Engineer: The target is a DNA binding HTH domain-containing protein from Hyphomicrobiales.

Target sequence: MTEPQPDQAALDQLVGLPIAEVERDLILATLRETGGNRTHAAAILGVAIRTLRNKIGAYAAEGHDVPEPPSSFVA

Starting minibinder: SSLSKRRRRKLKRLVKRFKRIKRRISDRYIEKVERRLRKRKKKGEISEEEVEKAVKALKKILKRFEERAFETAEENVEEILEEEES

Here is the predicted structure of the unmutated complex.
């Protein structure tokens, strides 16, 4: 009764599409909404803070605009 | 305290904004994927049925991730609020 691999055939059509772009966009948008607060962004995104910092560093190296951490001197 | 209540409201609103952002990004991505698949259909590389199945599969995957992400965001933010209030 179970159809062999119809979901796999459909998923094969998704191969090569930029799913990493979705992840990056979500991370950066969430980080902007927290005002650059990496701890809050990591919690909301459900990722470890070390993982988030690594990804943000990679995005900056790729030339993406990464929000700076909140400053204690900003009023 | 009033400061503690203000931070709780701010973080709760942030989770609501996160949910909207994630849905918006997912919808835009689905649109991009569908456009790319329909170009392949026009080239005769795939059928209309394959386009529809792939888009349906993508929506199902993203919805499952969305449900888990919302649940996680709410739980993790609540943990932050408990730590900051204690």
């Amino acid at each position: 009764m179970t159809e062999p691999q119809p979901d796999q055939a459909a998923l094969d059509q998704l191969v090569g599409l930029p799913i990493a772009e979705v992840e990056r966009d979500l991370i950066l948008a969430t980080l902007r909404e927290t005002g650059g607060n990496r701890t809050h962004a990591a919690a909301i995104l459900g990722v470890a803070i070390r993982t988030l910092r690594n990804k943000i560093g990679a995005y900056a190296a790729e030339g993406h605009d990464v929000p700076e951490p909140p400053s204690s001197f900003v009023a | 305290s009033s400061l503690s209540k203000r931070r709780r409201r701010k973080l709760k609103r942030l989770v609501k904004r996160f949910k909207r952002i994630k849905r918006r990004i997912s919808d835009r991505y689905i649109e991009k994927v569908e456009r790319r698949l329909r170009k392949r259909k026009k080239k005769g590389e795939i059928s209309e049925e394959e386009v529809e199945k792939a888009v349906k599969a993508l929506k199902k995957i993203l919805k499952r991730f969305e449900e888990r992400a919302f649940e996680t965001a709410e739980e993790n933010v609540e943990e932050i609020l408990e730590e900051e209030e204690s």

Analyst: The structures, and the binding outcomes judged from them, are computed rather than measured.

Engineer: How does the binder mutation K41R stack up against the starting design?

Analyst: Roughly level in predicted binding. The binder's K41, in helix 1, has no steady contact with the target, and arginine keeps its positive charge. The variant cannot be placed reliably, and the starting design remains the incumbent.

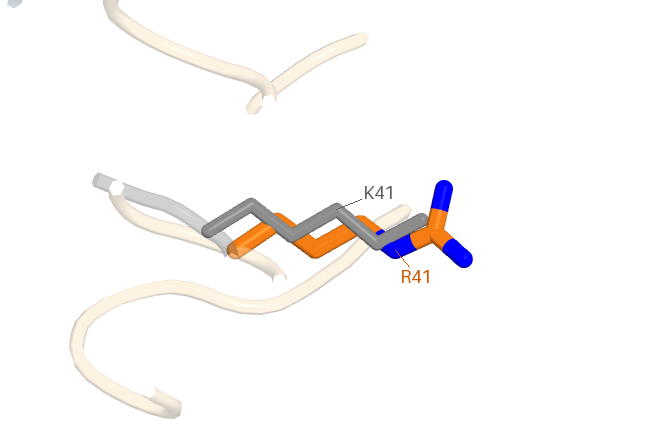
K41R is shown with the old side chain gray and the new one orange; target residues, blue in close-ups, are too distant to be drawn here. Dashes in these pictures mark polar contacts in a single prediction; the text counts only contacts that most of the models share.

Engineer: Up, down or flat after I61R/R64E?

Analyst: Up, by prediction, so both mutations are carried forward. In binder helix 2, I61 only grazes target L11, while R61 and both versions of position 64 lack a steady partner. Elsewhere, binder R28 gains a salt bridge to target D25, and binder L37 and L58 meet target L14 and L11, as some contacts with target Q13 and L17 go. The benefit may be indirect, and neither mutation can be credited alone.

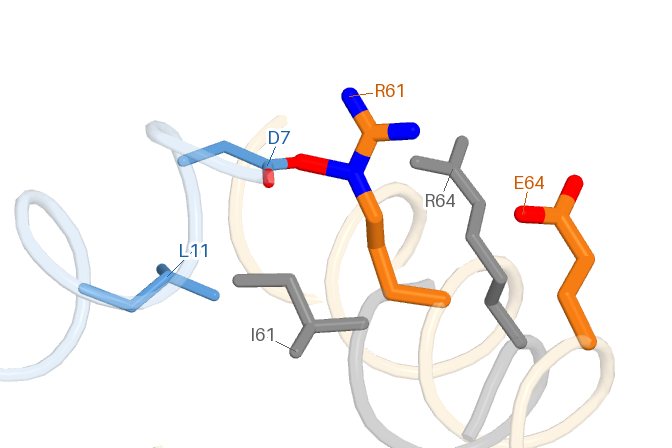
I61R/R64E is shown with target D7 and L11.

Engineer: Does K32E/R61M weaken or strengthen binding?

Analyst: It weakens predicted binding, and the incumbent stays. The pair reverses the charge of binder K32, which lies against target L17, and removes the charge at binder position 61. With no trustworthy pose for the variant, the contacts cannot say which matters.

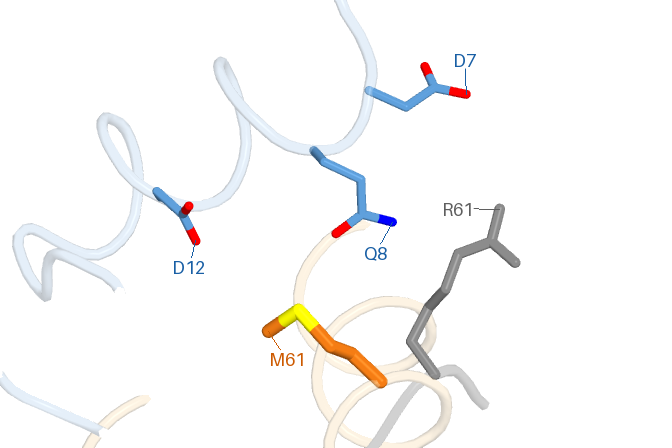
R61M is shown with target D7, Q8 and D12.

Engineer: What is the net effect of R61L/F65Y?

Analyst: A predicted loss, so neither is kept. Binder R61, still without a steady partner, becomes nonpolar, and binder F65, which just brushes target Q8, gains a hydroxyl. This pose is also too uncertain to supply a reason.

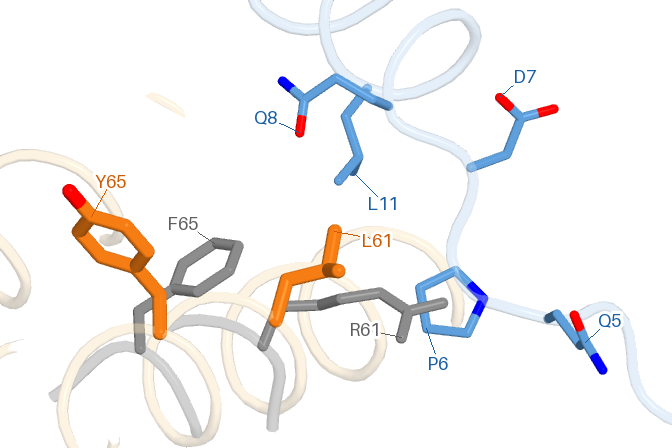
R61L/F65Y is shown with target Q5, P6, D7, Q8 and L11.

Engineer: How does F18V/V33F compare with the incumbent?

Analyst: Far ahead in the predictions, and it becomes the incumbent. Both sites are in binder helix 1. At 18, the smaller valine keeps target T30 and I44 but lets go of L26. At 33, valine reaches only target V15, whereas phenylalanine spans L14, V15 and P18, a nonpolar patch suited to a broad ring.

The pose also shifts. Binder V15 now meets target I44, and binder Y29 rests on target E21 and hydrogen bonds to R24, while the salt bridge from binder R28 is among the contacts lost. Less bulk at one site and more at the other may reseat the helix, though this step does not separate the two.

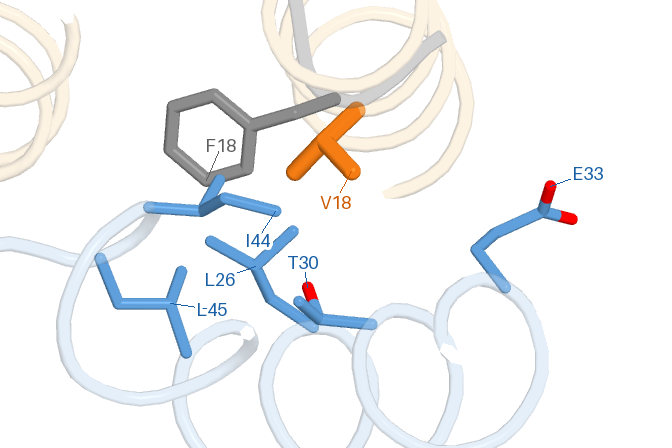
F18V is shown with target L26, T30, E33, I44 and L45.

Engineer: Is binding up, down or flat with F33Y/R61E?

Analyst: Down, as modelled, and both are dropped. Binder Y33 holds only target L14, losing V15 and P18, perhaps because its hydroxyl suits that patch poorly. In the incumbent's shifted pose, binder R61 forms a salt bridge with target D12 and lies against I19. Glutamate keeps the packing but loses the bridge, since it shares aspartate's charge. Either change could be responsible.

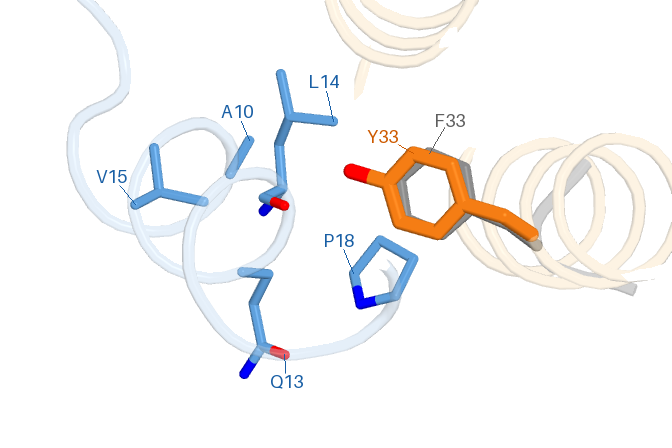
F33Y is shown with target A10, Q13, L14, V15 and P18.

Engineer: Does A54F/A73R strengthen binding or weaken it?

Analyst: It is predicted to weaken it, so both alanines in helix 2 stay. Binder F54 packs against target P6, L11 and L14, where alanine hardly reaches the surface. However, binder R73 loses the contact that alanine makes with target I44, and binder I25, Y29 and F33 each lose a contact too. The added bulk may disturb an existing fit.

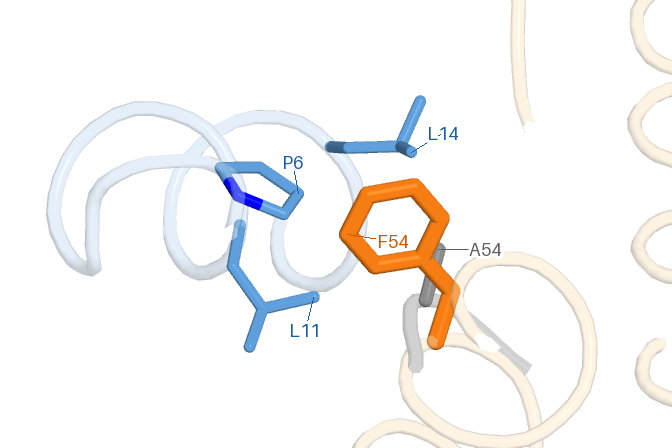
A54F is shown with target P6, L11 and L14.

Engineer: What does K22R do on balance?

Analyst: It gives a net loss in computed binding and is set aside. Both side chains lie against target L26 from binder helix 1, and binder V18 even gains target E33. The contacts do not explain this result.

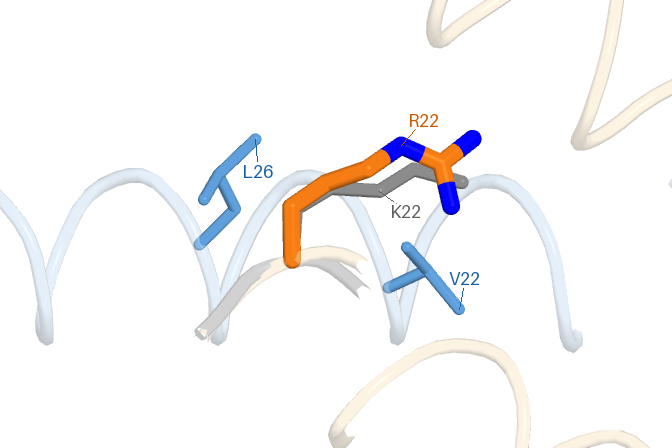
K22R is shown with target V22 and L26.

Engineer: Where does F70H stand against the incumbent?

Analyst: Behind it in predicted binding, so phenylalanine stays. From helix 2, binder F70 lightly touches target L26, I44 and L45, while histidine makes no steady contact. A smaller, more polar ring is probably a poorer match for those hydrophobic residues.

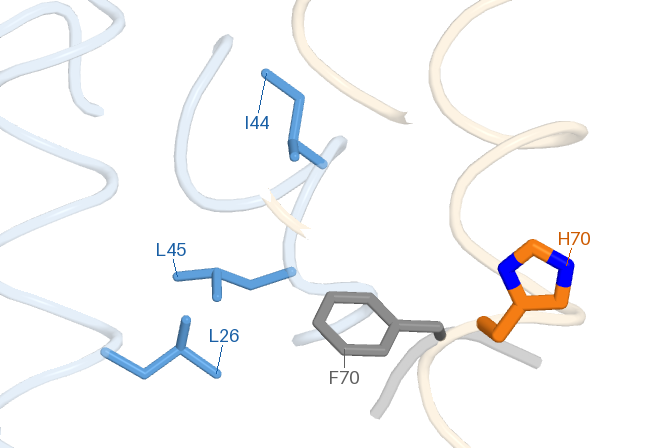
F70H is shown with target L26, I44 and L45.

Engineer: Up, down or flat for L14K/V15A in the binder?

Analyst: Sharply down in the predictions, and the pair is rejected. In helix 1, binder L14 packs against target E33 and binder V15 against target I44. Both contacts fade to a graze, and the lysine forms no salt bridge with that glutamate. Lost nonpolar packing is a likely cause, though each mutation's share is unknown.

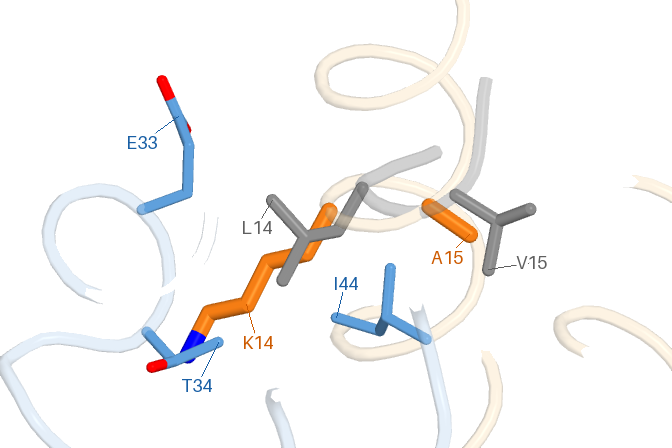
L14K/V15A is shown with target E33, T34 and I44.

Engineer: Does F33W weaken or strengthen binding?

Analyst: It weakens modelled binding, so binder F33 stays. Tryptophan keeps target P18 but trades L14 and V15 for L17, and binder R61 loses its salt bridge to target D12. The larger ring apparently cannot sit where phenylalanine does.

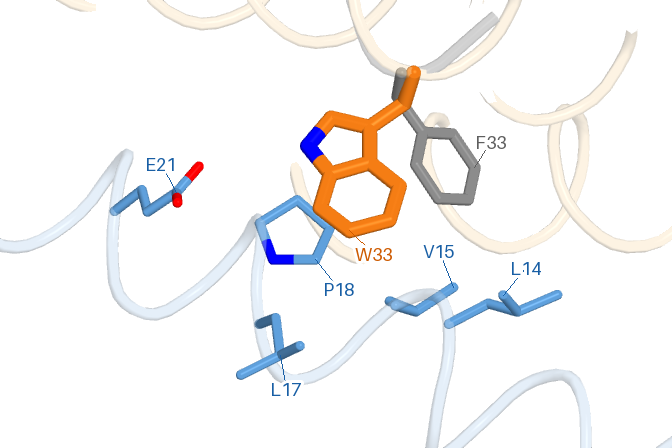
F33W is shown with target L14, V15, L17, P18 and E21.

Engineer: What is the net effect of A57H?

Analyst: A predicted gain, and it joins the incumbent. Binder A57, in helix 2, scarcely reaches target V15. Histidine packs against target L11, D12 and V15 and hydrogen bonds to D12. This mutation comes alone, so the gain belongs to it, probably because the ring fills spare room while giving the aspartate a polar partner.

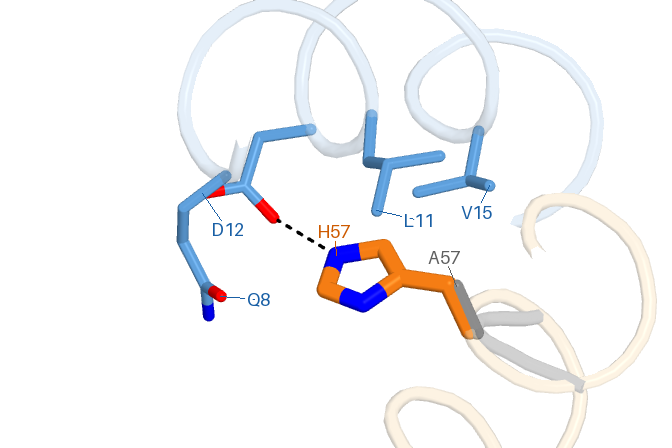
A57H is shown with target Q8, L11, D12 and V15.

Engineer: How does S4A/L11M/I80V/E82K stack up?

Analyst: Ahead in predicted binding, and all four are carried forward. Binder positions 4 and 82 have no steady target contact before or after, and binder V80 rests on target T39 as isoleucine does. In helix 1, binder M11 keeps leucine's contact with target H40 and adds I44, while binder V77 gains target A43. Flexible methionine is a plausible contributor, but it is not tested alone.

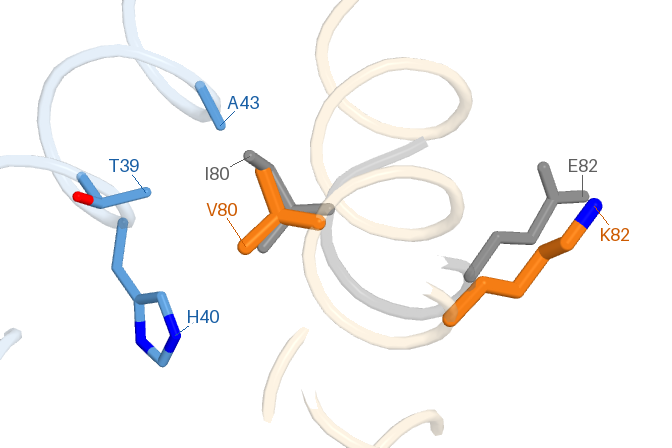
I80V/E82K is shown with target T39, H40 and A43.

Engineer: Which way does binding go with F33V/H57A?

Analyst: Down, by prediction, and the incumbent holds. This step restores two starting residues. Binder V33 keeps target V15 but loses L14 and P18, and binder A57 gives up all of histidine's contacts, including the hydrogen bond to target D12. Binder R61 also loses its salt bridge. The small side chains seem to leave this patch underfilled.

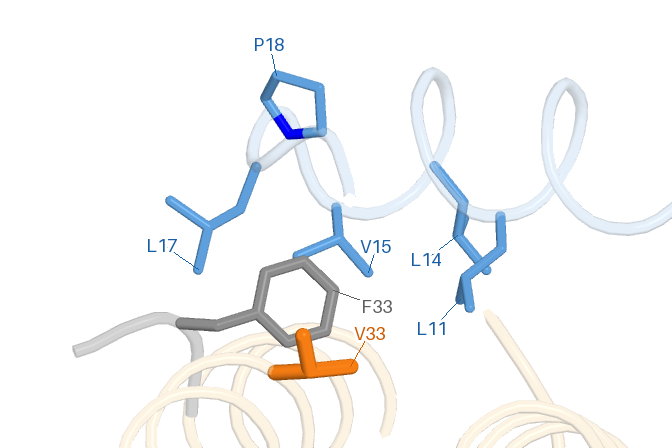
F33V is shown with target L11, L14, V15, L17 and P18.

Engineer: Does F33V alone weaken or strengthen binding?

Analyst: It weakens predicted binding and is not kept. Valine again reaches only target V15. Binder R36 gains hydrogen bonds to the target backbone, but binder Y29, H57 and L58 each lose a contact. This isolates the value of binder F33 in this design, and suggests that it also helps seat its neighbours.

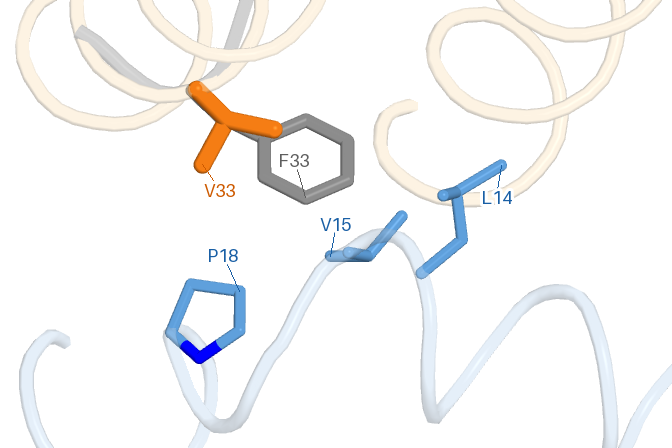
F33V is shown with target L14, V15 and P18.

Engineer: And the net effect of F33V/L58W?

Analyst: A loss in computed binding, so both are dropped. In helix 2, binder L58 covers target V15, P18 and I19. Tryptophan covers target V15, L17, I19 and V22 and hydrogen bonds to the backbone of L17. Binder V33 touches target V15 and L17, leaving neither mutated residue on target L14 or P18. A large ring on the other helix does not appear to replace phenylalanine.

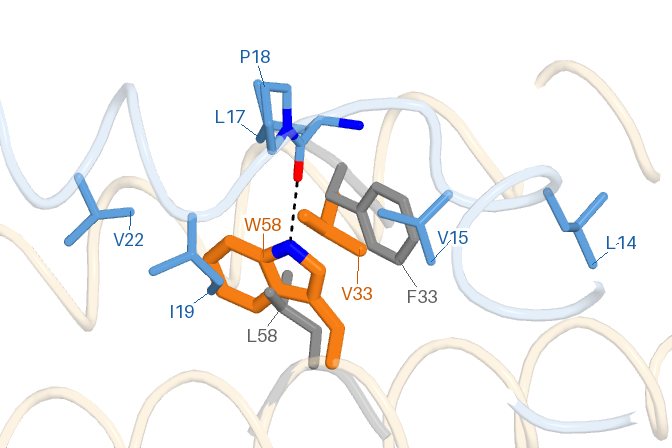
F33V/L58W is shown with target L14, V15, L17, P18, I19 and V22.

Engineer: How does H57L/R61F fare against the incumbent?

Analyst: It falls behind in the predictions and is discarded. Binder L57 touches target L17 in place of L11, D12 and V15, and binder F61 lies on target L17 and I19. Neither can provide the hydrogen bond or salt bridge to target D12, which suggests that nonpolar packing is a poor substitute here.

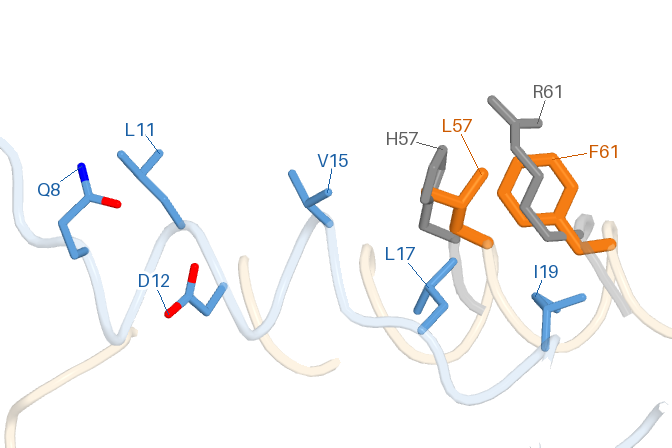
H57L/R61F is shown with target Q8, L11, D12, V15, L17 and I19.

Engineer: Up, down or flat after I25F/L81F?

Analyst: Down, as modelled, leaving the incumbent unchanged. In helix 1, binder I25 sits on target V22, D25 and L26, and phenylalanine trades V22 for A29. In helix 2, binder L81 skims target H40, while F81 has no steady contact. Binder M11 also loses target I44. The rings may fit less well, but their effects are not separated.

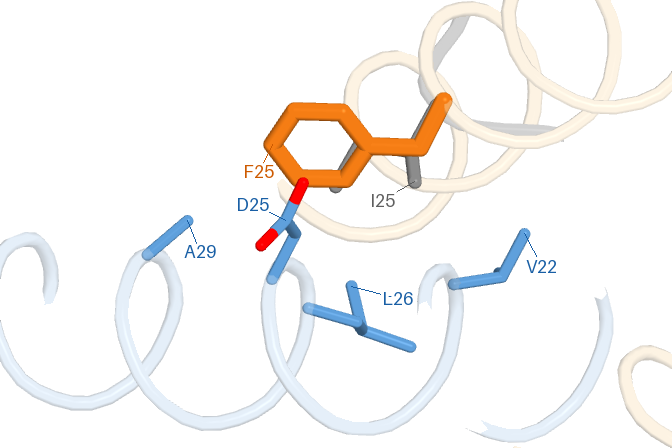
I25F is shown with target V22, D25, L26 and A29.

Engineer: Does V18T/I25Y/A73V/E84M weaken or strengthen binding?

Analyst: It greatly weakens predicted binding and is rejected. All four sites touch the target in the incumbent: binder V18 on target T30 and I44, binder I25 around target L26, binder A73 on target I44, and binder E84 through a hydrogen bond to target H40. Added polarity, added bulk or removal of the glutamate could each hurt, but without a reliable pose these remain guesses.

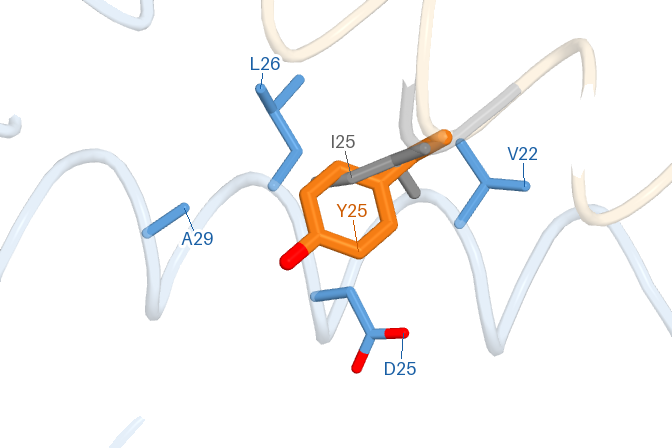
I25Y is shown with target V22, D25, L26 and A29.

Engineer: Which design comes out best overall?

Analyst: The one carrying S4A/L11M/F18V/V33F/A57H/I61R/R64E/I80V/E82K. It is predicted to bind far better than the starting design, and its interface is modelled with confidence.

Final sequence: SSLAKRRRRKMKRLVKRVKRIKRRISDRYIEKFERRLRKRKKKGEISEEEVEKAVKHLKKRLKEFEERAFETAEENVEEVLKEEES

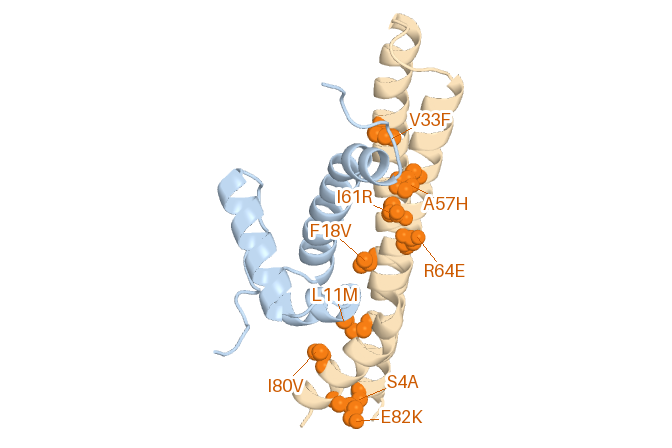
The final complex is shown with the target pale blue, the binder pale orange and the side chains that differ from the start as orange spheres.

Engineer: What does this target want from a binder?

Analyst: The predictions favor two helices with closely sized nonpolar side chains and a few polar partners. The clearest cases are phenylalanine at binder position 33, over target L14, V15 and P18, and histidine at binder 57, against target D12. Arginine at binder 61 pairs with the same aspartate, although its evidence comes only from combined mutations.

Around target I44, they favor the binder's nonpolar M11, L14, V15, V18, A73 and V77, with F70 on neighbouring target L45. In the middle, binder I25, L58 and L62 supply aliphatic packing along the target from V15 to L26. Polar links join binder R17 to target E33, binder Y29 to target R24 and D25, and binder E84 to target H40, though none is tested alone.

The single mutations to avoid, by these predictions, are valine or tryptophan at binder 33, histidine at 70 and arginine at 22. Combined mutations also argue against removing the partners of target D12, thinning the packing at binder 14 and 15, or putting an aromatic ring at binder 25 or a larger residue at 73.